Maturing a three-helix minibinder against methylglyoxal synthase

The binder in this tutorial lies across a patch of bacterial methylglyoxal synthase built mostly from helices, with one loop along its edge. The patch is mixed in character: greasy side chains such as valine, leucine and isoleucine sit among lysines, arginines and glutamates. A good partner therefore has to offer both nonpolar surface and well-placed charge. Every structure and every effect on binding described here was computed, not measured, and should be read as a prediction.

Target sequence: MDKKKRIALIAHDRRKRDLLEWVSFNLGTLSKHELYATGTTGALLQEKLGLKVHRLKSGPLGGDQQIGAMIAEGKIDVLIFFWDPLEPQAHDVDVKALIRIATVYNIPVAITRSTADFLISSPLMNDVYEKIQIDYEEELERRIRKVVEGEEEET

Starting binder sequence: GEDDEFLRALRKILKAFLRFYEEEGEDDDDDDFFFDDFSEFLAEFIEEFRDEFYELAGGNDERITDFIIAMAILFRILRERRR

Predicted structure:
């Protein structure tokens, strides 16, 4: 990943204040990077901080899936996802799916404010980072590609 | 087995995605602009097929992950053929 990172910022409703405070505190570093956010989170960051943020759809309109898609295409380098553990059932499968995609593609992920502090303070945030590609990413894509190509031929 | 059930669900979601991609190409006078951005196209697909997408996922985050990856691959193939 390049020196200028593409950072996805997501917070569940009760975590949005925490994210806003974290972004505000780290504005000097974050302003050097490209920022992406779901619609309501992005609007909040732009309104309160004047921060340039690429706004995606809101969560109910597919914003989480957009971020997952961007990770799968190698268009997101870092995921900051302040997840609400006290709001269980409605979001559990989407949260797990997004974390799983980030894990498959081996990108840095922070789901707590403490982890985000450690991550943003790393010298690697401002340097080229040669992300190790895990072999099972290639195996998973190869398996899925066979299915995709088979379906296209039938059509 | 469970692999077979997953493959059937994956095939169903891919057929729906392909049909949606083809319909957007036929009914929309816009250029390839909407077809150049997978994440935006996926959001439109999910909005249209939300119930089917999550029904086929069956509460399984692994299926959601694999569906997104599969659709990313299909979208890339379809775009490369139009270019």

The binder is a minibinder of 83 residues with three helices. In the starting model, helix 1 reached the target's C-terminal helix, where Leu10 rested on the target's Val147 and Arg11 paired with its Glu151. Helix 2 covered the loop around the target's Lys57, using Glu44 and Glu47 as negative partners for that lysine, while Phe38 lay against Ala69 and Glu73. Helix 3 ran between two helical stretches of the target: Ile64 and Thr65 met the region from Val93 to Ile101, and Ile69 and Ile73 met the region from Leu140 to Arg145. Mutations were tried in turn, each on the parent sequence, meaning the best design so far.

The first candidate carried Asp66→Glu/Ala72→Met, both on helix 3 of the binder. Asp66 had only grazed the target's Leu140 and Ile144, and Ala72 had no steady partner. Should both mutations be made, recognition of the target was predicted to improve, so the pair entered the parent sequence. In the new model Glu66 hydrogen-bonded to the target's Tyr136, and Met72 lay against the target's Ala72 and Glu73. A likely reason is that both longer side chains reached surface the shorter ones had missed, though the two were not tested apart.

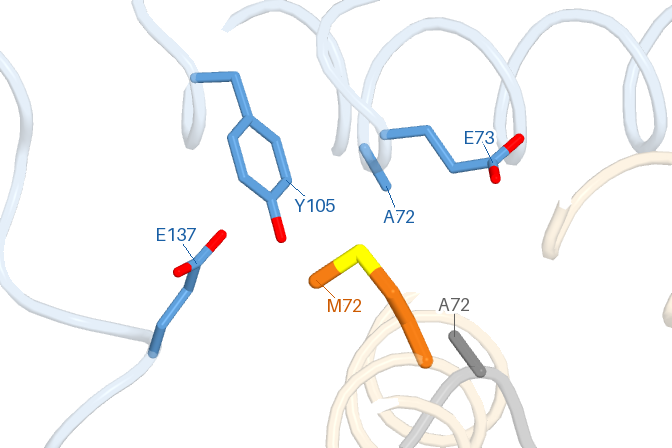
Ala72→Met on the binder, old side chain gray and new one orange, with the target's Ala72, Glu73, Tyr105 and Glu137 in blue. In every panel, a dashed line is a polar contact in that particular model; the text follows the consensus of the predictions, so the two can differ.

The second candidate carried Arg76→Lys, further along helix 3. In the parent sequence Arg76 formed a salt bridge with the target's Glu137. The model suggested that Arg76→Lys left affinity for the target higher than before, and lysine was carried forward. Yet Lys76 had no steady contact of its own, and the salt bridge was gone. Small rearrangements appeared elsewhere, including renewed contact between the binder's Leu10 and the target's Val147, but the contacts do not really explain the gain.

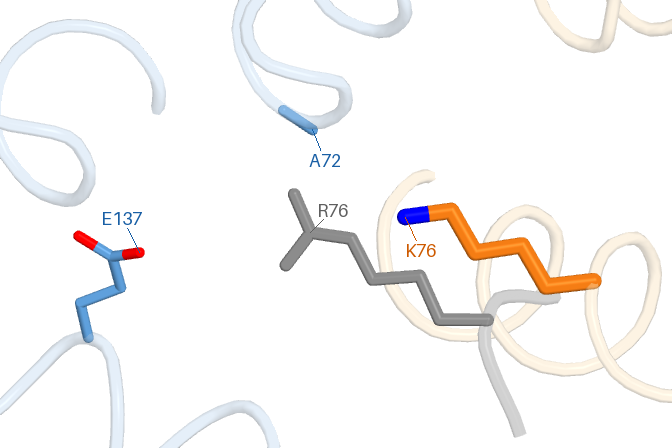
Arg76→Lys on the binder, with the target's Ala72 and Glu137.

The third candidate carried Glu47→Gln on helix 2, at the loop edge of the interface. Glu47 made a salt bridge with the target's Lys57. Predicted affinity for the target after Glu47→Gln: unchanged. The parent sequence stayed as it was. Gln47 gave up the charge pairing and rested on the target's Leu61 instead. Glutamine is similar in size but neutral, so contact with the leucine may have made up for the lost attraction.

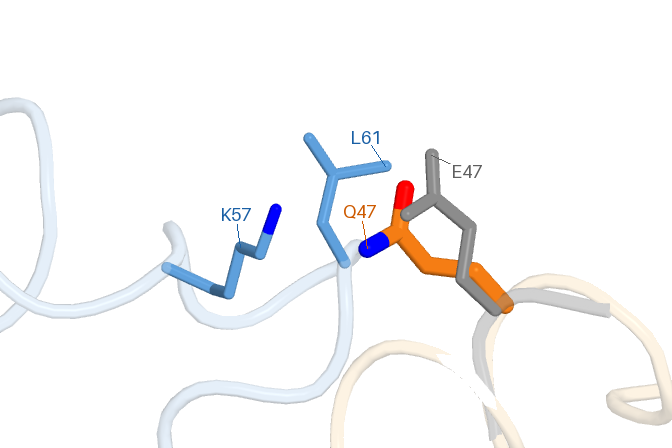
Glu47→Gln on the binder, with the target's Lys57 and Leu61.

Next came Phe6→Met/Ile73→Leu. Phe6, on helix 1, only brushed the target's Arg143, whereas Ile73, on helix 3, sat against Glu141, Ile144, Arg145 and Val148. Should both mutations be made, recognition of the target was predicted to continue unaltered, and neither was kept. Met6 found no steady contact, and Leu73 held on to Ile144 and Arg145 but not the other two. Leucine and isoleucine are equally greasy and equal in size, which probably explains why the swap at 73 was tolerated.

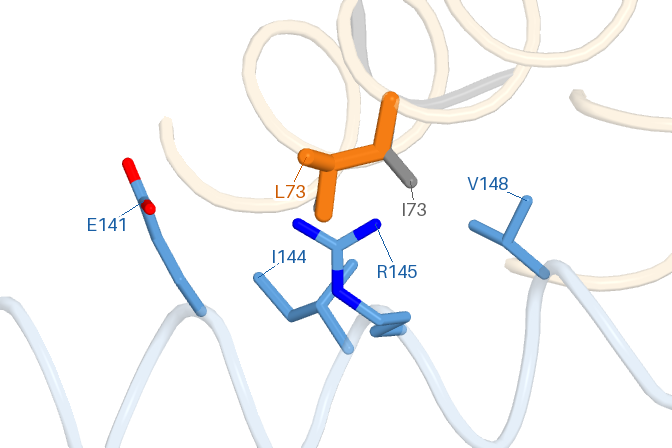
Ile73→Leu on the binder, with the target's Glu141, Ile144, Arg145 and Val148.

The following candidate carried Asp4→Glu, near the start of helix 1, where Asp4 had no steady contact with the target. The model suggested that Asp4→Glu left affinity for the target where it was, so the parent sequence did not change. Glu4 had no steady contact either. The mutation kept the negative charge and added a little length in a place where, it seems, the target was out of reach.

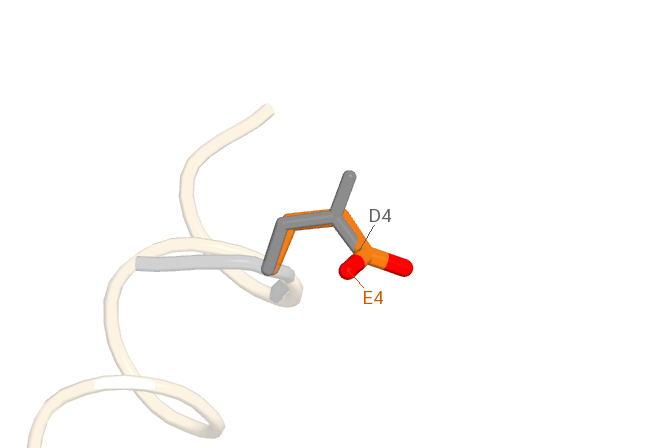
Asp4→Glu on the binder, with no target residue close enough to be drawn.

The candidate after that combined Phe35→Ile/Thr65→Ile/Glu66→Gln. Phe35, in the loop before helix 2, had no steady contact with the target. Thr65, on helix 3, hydrogen-bonded through its side chain to the backbone of the target's Ala97 and lay against Arg100 and Ile101. Glu66 now touched Leu140 and Ile144 and made a salt bridge with Arg143. Predicted affinity for the target after the three mutations: improved. All three joined the parent sequence. Ile65 lost the hydrogen bond but rested on Ala97, Arg100 and Ile101, while Gln66 kept Leu140 and Ile144 without the salt bridge. Ile35 still touched nothing on the target. Extra nonpolar surface at 65 is a plausible contributor, but the three changes were never separated.

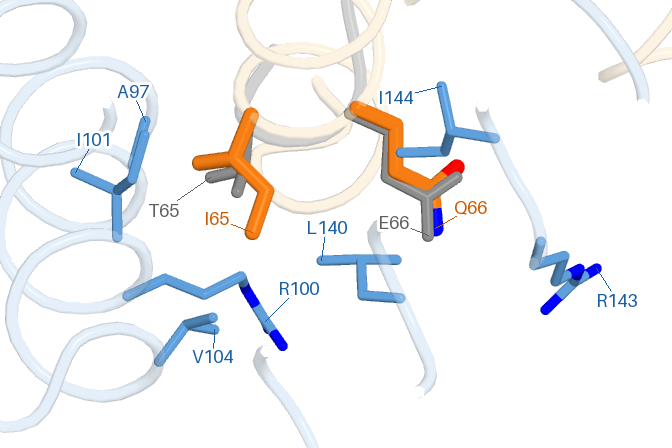
Thr65→Ile and Glu66→Gln on the binder, with the target's Ala97, Arg100, Ile101, Val104, Leu140, Arg143 and Ile144.

Attention then moved to the later part of helix 3 with Ile77→Met. Ile77 made only light contact with the target's Val148 and Glu152. Should Ile77→Met be made, recognition of the target was predicted to continue unaltered, and isoleucine stayed. Met77 lay against Glu149 instead. One nonpolar side chain had replaced another at a spot of slight contact, so a small effect would be expected.

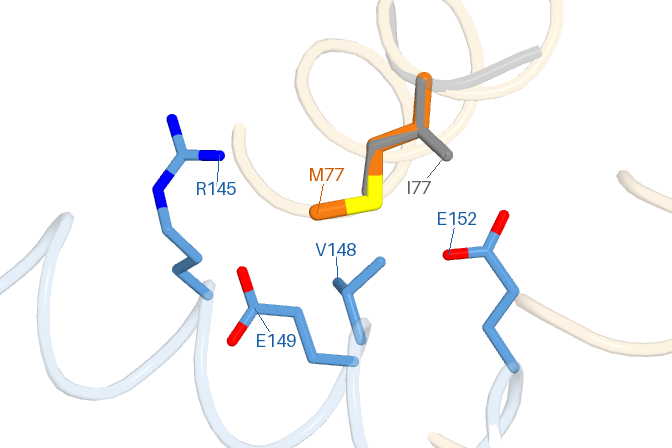
Ile77→Met on the binder, with the target's Arg145, Val148, Glu149 and Glu152.

The next candidate carried Phe49→Asn on helix 2. Phe49 had no steady contact with the target. The model suggested that Phe49→Asn left affinity for the target far lower than before, and phenylalanine was retained. Asn49 did not touch the target either, but the whole binder shifted: Leu7 of the binder lost the target's Val147, and Leu14 moved from Val148 to Val147. Since Phe49 did not act on the target directly, it probably helped hold the binder's own helices in place, a job for which small, polar asparagine is poorly suited.

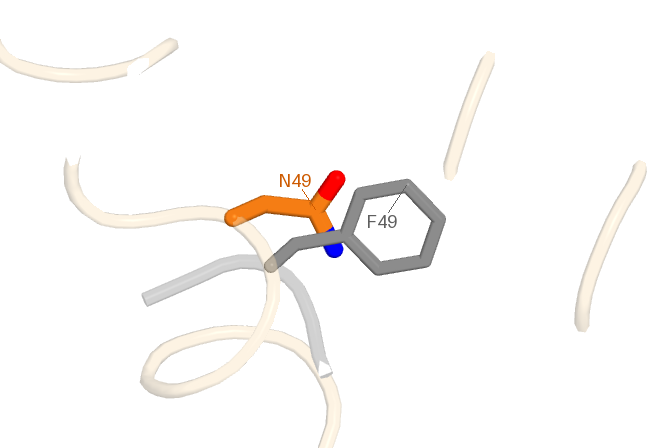
Phe49→Asn on the binder, with no target residue close enough to be drawn.

Glu44→Asp/Ile77→Met followed. Glu44, on helix 2, made a salt bridge with the target's Lys57, and Ile77 still made its light contact with Val148 and Glu152. Predicted affinity for the target after the two mutations: unchanged. The parent sequence stood. Asp44 kept the salt bridge and Met77 again rested on Glu149, although the hydrogen bond from the binder's Arg50 to the backbone of the target's Pro60 disappeared. Preserving the negative charge at 44 likely mattered more than the exact length of the side chain.

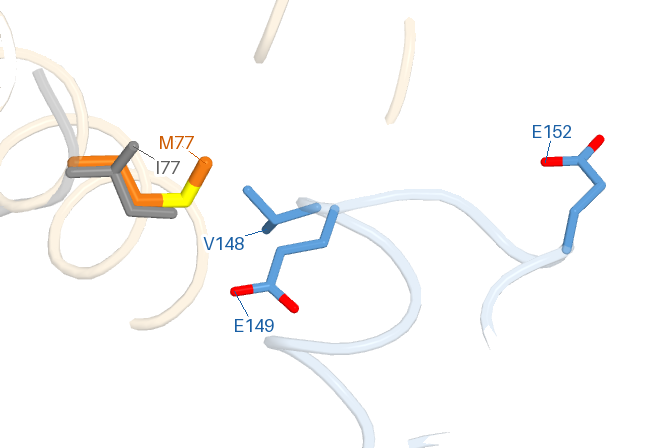
Ile77→Met on the binder, with the target's Val148, Glu149 and Glu152.

A triple mutation came next: Asp36→Pro/Glu44→Asp/Glu47→Gln. Asp36, in the loop before helix 2, had no steady contact. Glu44 and Glu47 both paired with the target's Lys57, and Glu47 also touched Leu61. Should all three be made, recognition of the target was predicted to continue unaltered, so none was adopted. Pro36 touched nothing steady, Asp44 kept its salt bridge, and Gln47 hydrogen-bonded to Lys57. With one acid still facing the lysine, a neutral polar neighbor was apparently enough.

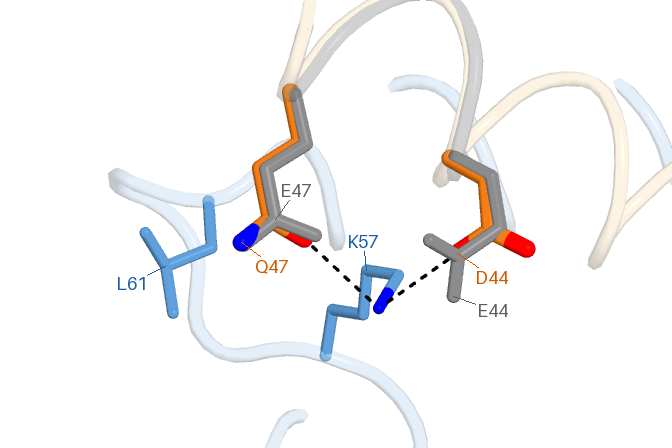
Glu44→Asp and Glu47→Gln on the binder, with the target's Lys57 and Leu61.

The next candidate carried Asn60→Phe/Ala70→Arg. Asn60, in the loop before helix 3, just reached the target's Val93, and Ala70, on helix 3, lightly touched Ile144 and Val148. The model suggested that the pair left affinity for the target far lower than before, and both original residues stayed. The binder could no longer be placed on the target with any confidence, so there were no new contacts to read. A bulky, positively charged arginine may fit badly beside nonpolar Ile144 and Val148, but the large phenylalanine could equally be to blame.

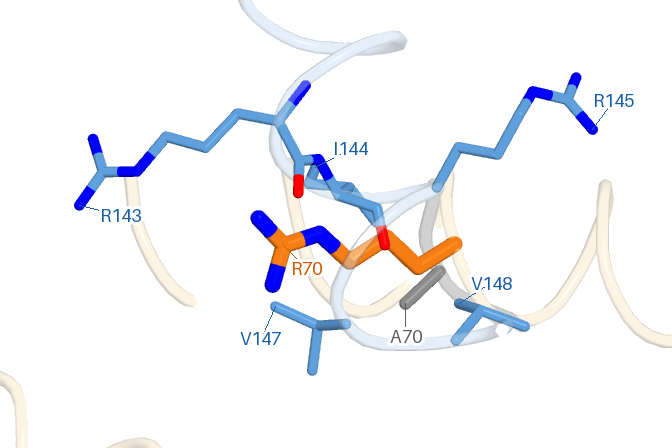
Ala70→Arg laid onto the parent's pose, with the target's Arg143, Ile144, Arg145, Val147 and Val148.

Glu44→Asp was then tried alone. Glu44 paired with the target's Lys57, as before. Predicted affinity for the target after Glu44→Asp: unchanged. Glutamate remained in the parent sequence. Asp44 made the same salt bridge, which fits the view that either acid can serve opposite this lysine.

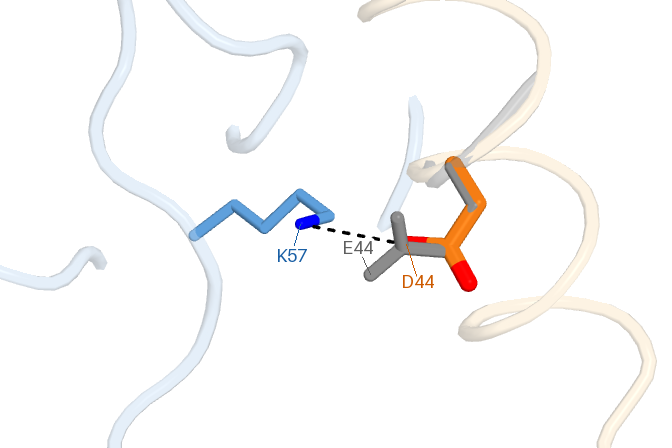
Glu44→Asp on the binder, with the target's Lys57.

Another pair on helix 2 was Ser39→Ala/Glu47→Gln. Ser39 rested on the target's Gln66, and Glu47 made its salt bridge with Lys57 while touching Leu61. Should both be made, recognition of the target was predicted to continue unaltered, and the parent sequence was left alone. Ala39 touched Gln66 and also Ala69, and Gln47 hydrogen-bonded to Lys57. Serine and alanine are both small, so contact at 39 probably depended little on the hydroxyl group.

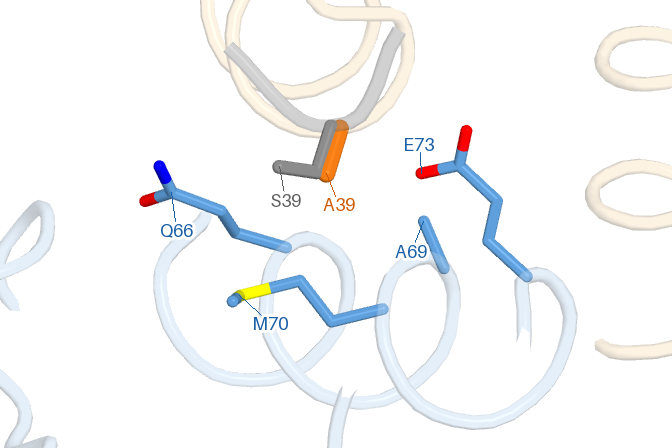
Ser39→Ala on the binder, with the target's Gln66, Ala69, Met70 and Glu73.

Glu47→Gln returned by itself, now on the updated parent sequence. Glu47 paired with the target's Lys57 and lay against Leu61. The model suggested that Glu47→Gln left affinity for the target where it was, so glutamate stayed. Gln47 kept both partners, with a hydrogen bond in place of the salt bridge. Its polar side chain seems able to satisfy the lysine without a full charge.

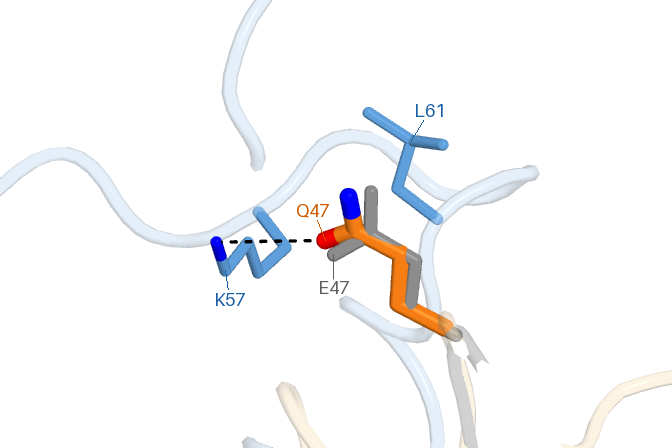
Glu47→Gln on the binder, with the target's Lys57 and Leu61.

The next candidate carried Lys15→Leu on helix 1. Lys15 made only passing contact with the target's Glu151. Predicted affinity for the target after Lys15→Leu: unchanged. Lysine was kept. Leu15 had no steady contact, and because the lysine had been only loosely engaged, there was probably little attraction to lose.

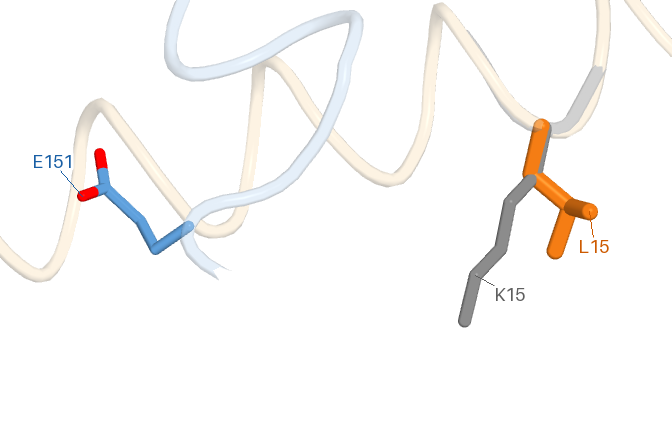
Lys15→Leu on the binder, with the target's Glu151.

Asp36→Pro/Ile77→Met was also tried. Asp36 had no steady contact, and Ile77 lightly touched the target's Val148 and Glu152. Should both be made, recognition of the target was predicted to continue unaltered, and the parent sequence stayed the same. Pro36 remained out of contact, while Met77 lay against Glu149 and Glu152. Once more, a flexible nonpolar side chain seems to have found an equivalent resting place at this edge.

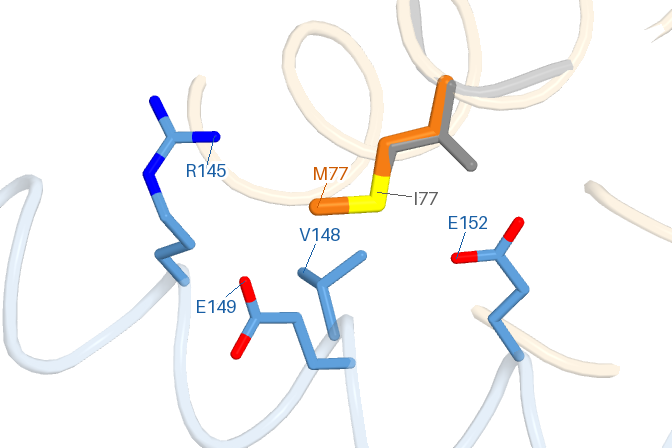
Ile77→Met on the binder, with the target's Arg145, Val148, Glu149 and Glu152.

The best design overall was therefore the parent sequence reached with Phe35→Ile/Thr65→Ile/Glu66→Gln, which also carried Ala72→Met and Arg76→Lys. Its predicted affinity was far higher than that of the starting binder, and its modeled interface was confident.

Best binder sequence: GEDDEFLRALRKILKAFLRFYEEEGEDDDDDDFFIDDFSEFLAEFIEEFRDEFYELAGGNDERIIQFIIAMMILFKILRERRR

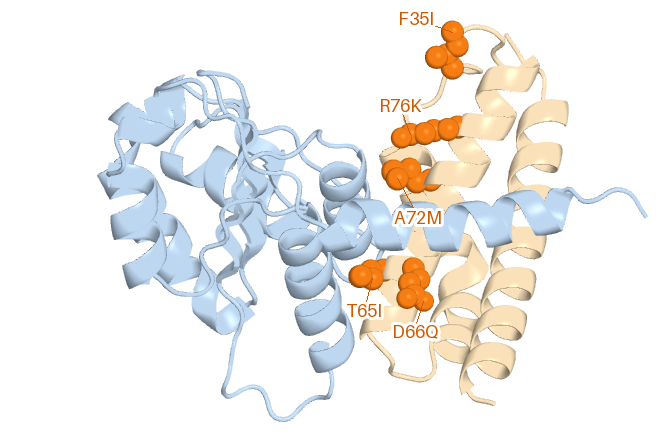
The whole complex, target pale blue and binder pale orange, with the side chains that differ from the starting binder shown as orange spheres.

What this target wants, as far as the predictions go, is a nonpolar helix 3 flanked by charge. Binder positions 64, 65, 69 and 73 carry much of the interface, facing the target's Val93 to Ile101 and Leu140 to Val148, and the models favor isoleucine there. Leucine at 73 appeared equally acceptable, and the case for isoleucine at 65 rests on a combined change. Position 66 suits a side chain long enough to reach Leu140 and Ile144, and methionine at 72 adds contact near the target's Glu73, though neither was tested alone. Lysine at 76 was favored over arginine for reasons the contacts do not show. Opposite the target's Lys57, position 44 calls for an acid, either glutamate or aspartate, while 47 can be glutamate or glutamine. Small residues suit 39, and 77 accepts either isoleucine or methionine. The clearest thing to avoid is a polar replacement for Phe49, which matters without touching the target. Arginine at 70 together with phenylalanine at 60 is also best avoided, even though the predictions cannot say which of the two does the harm.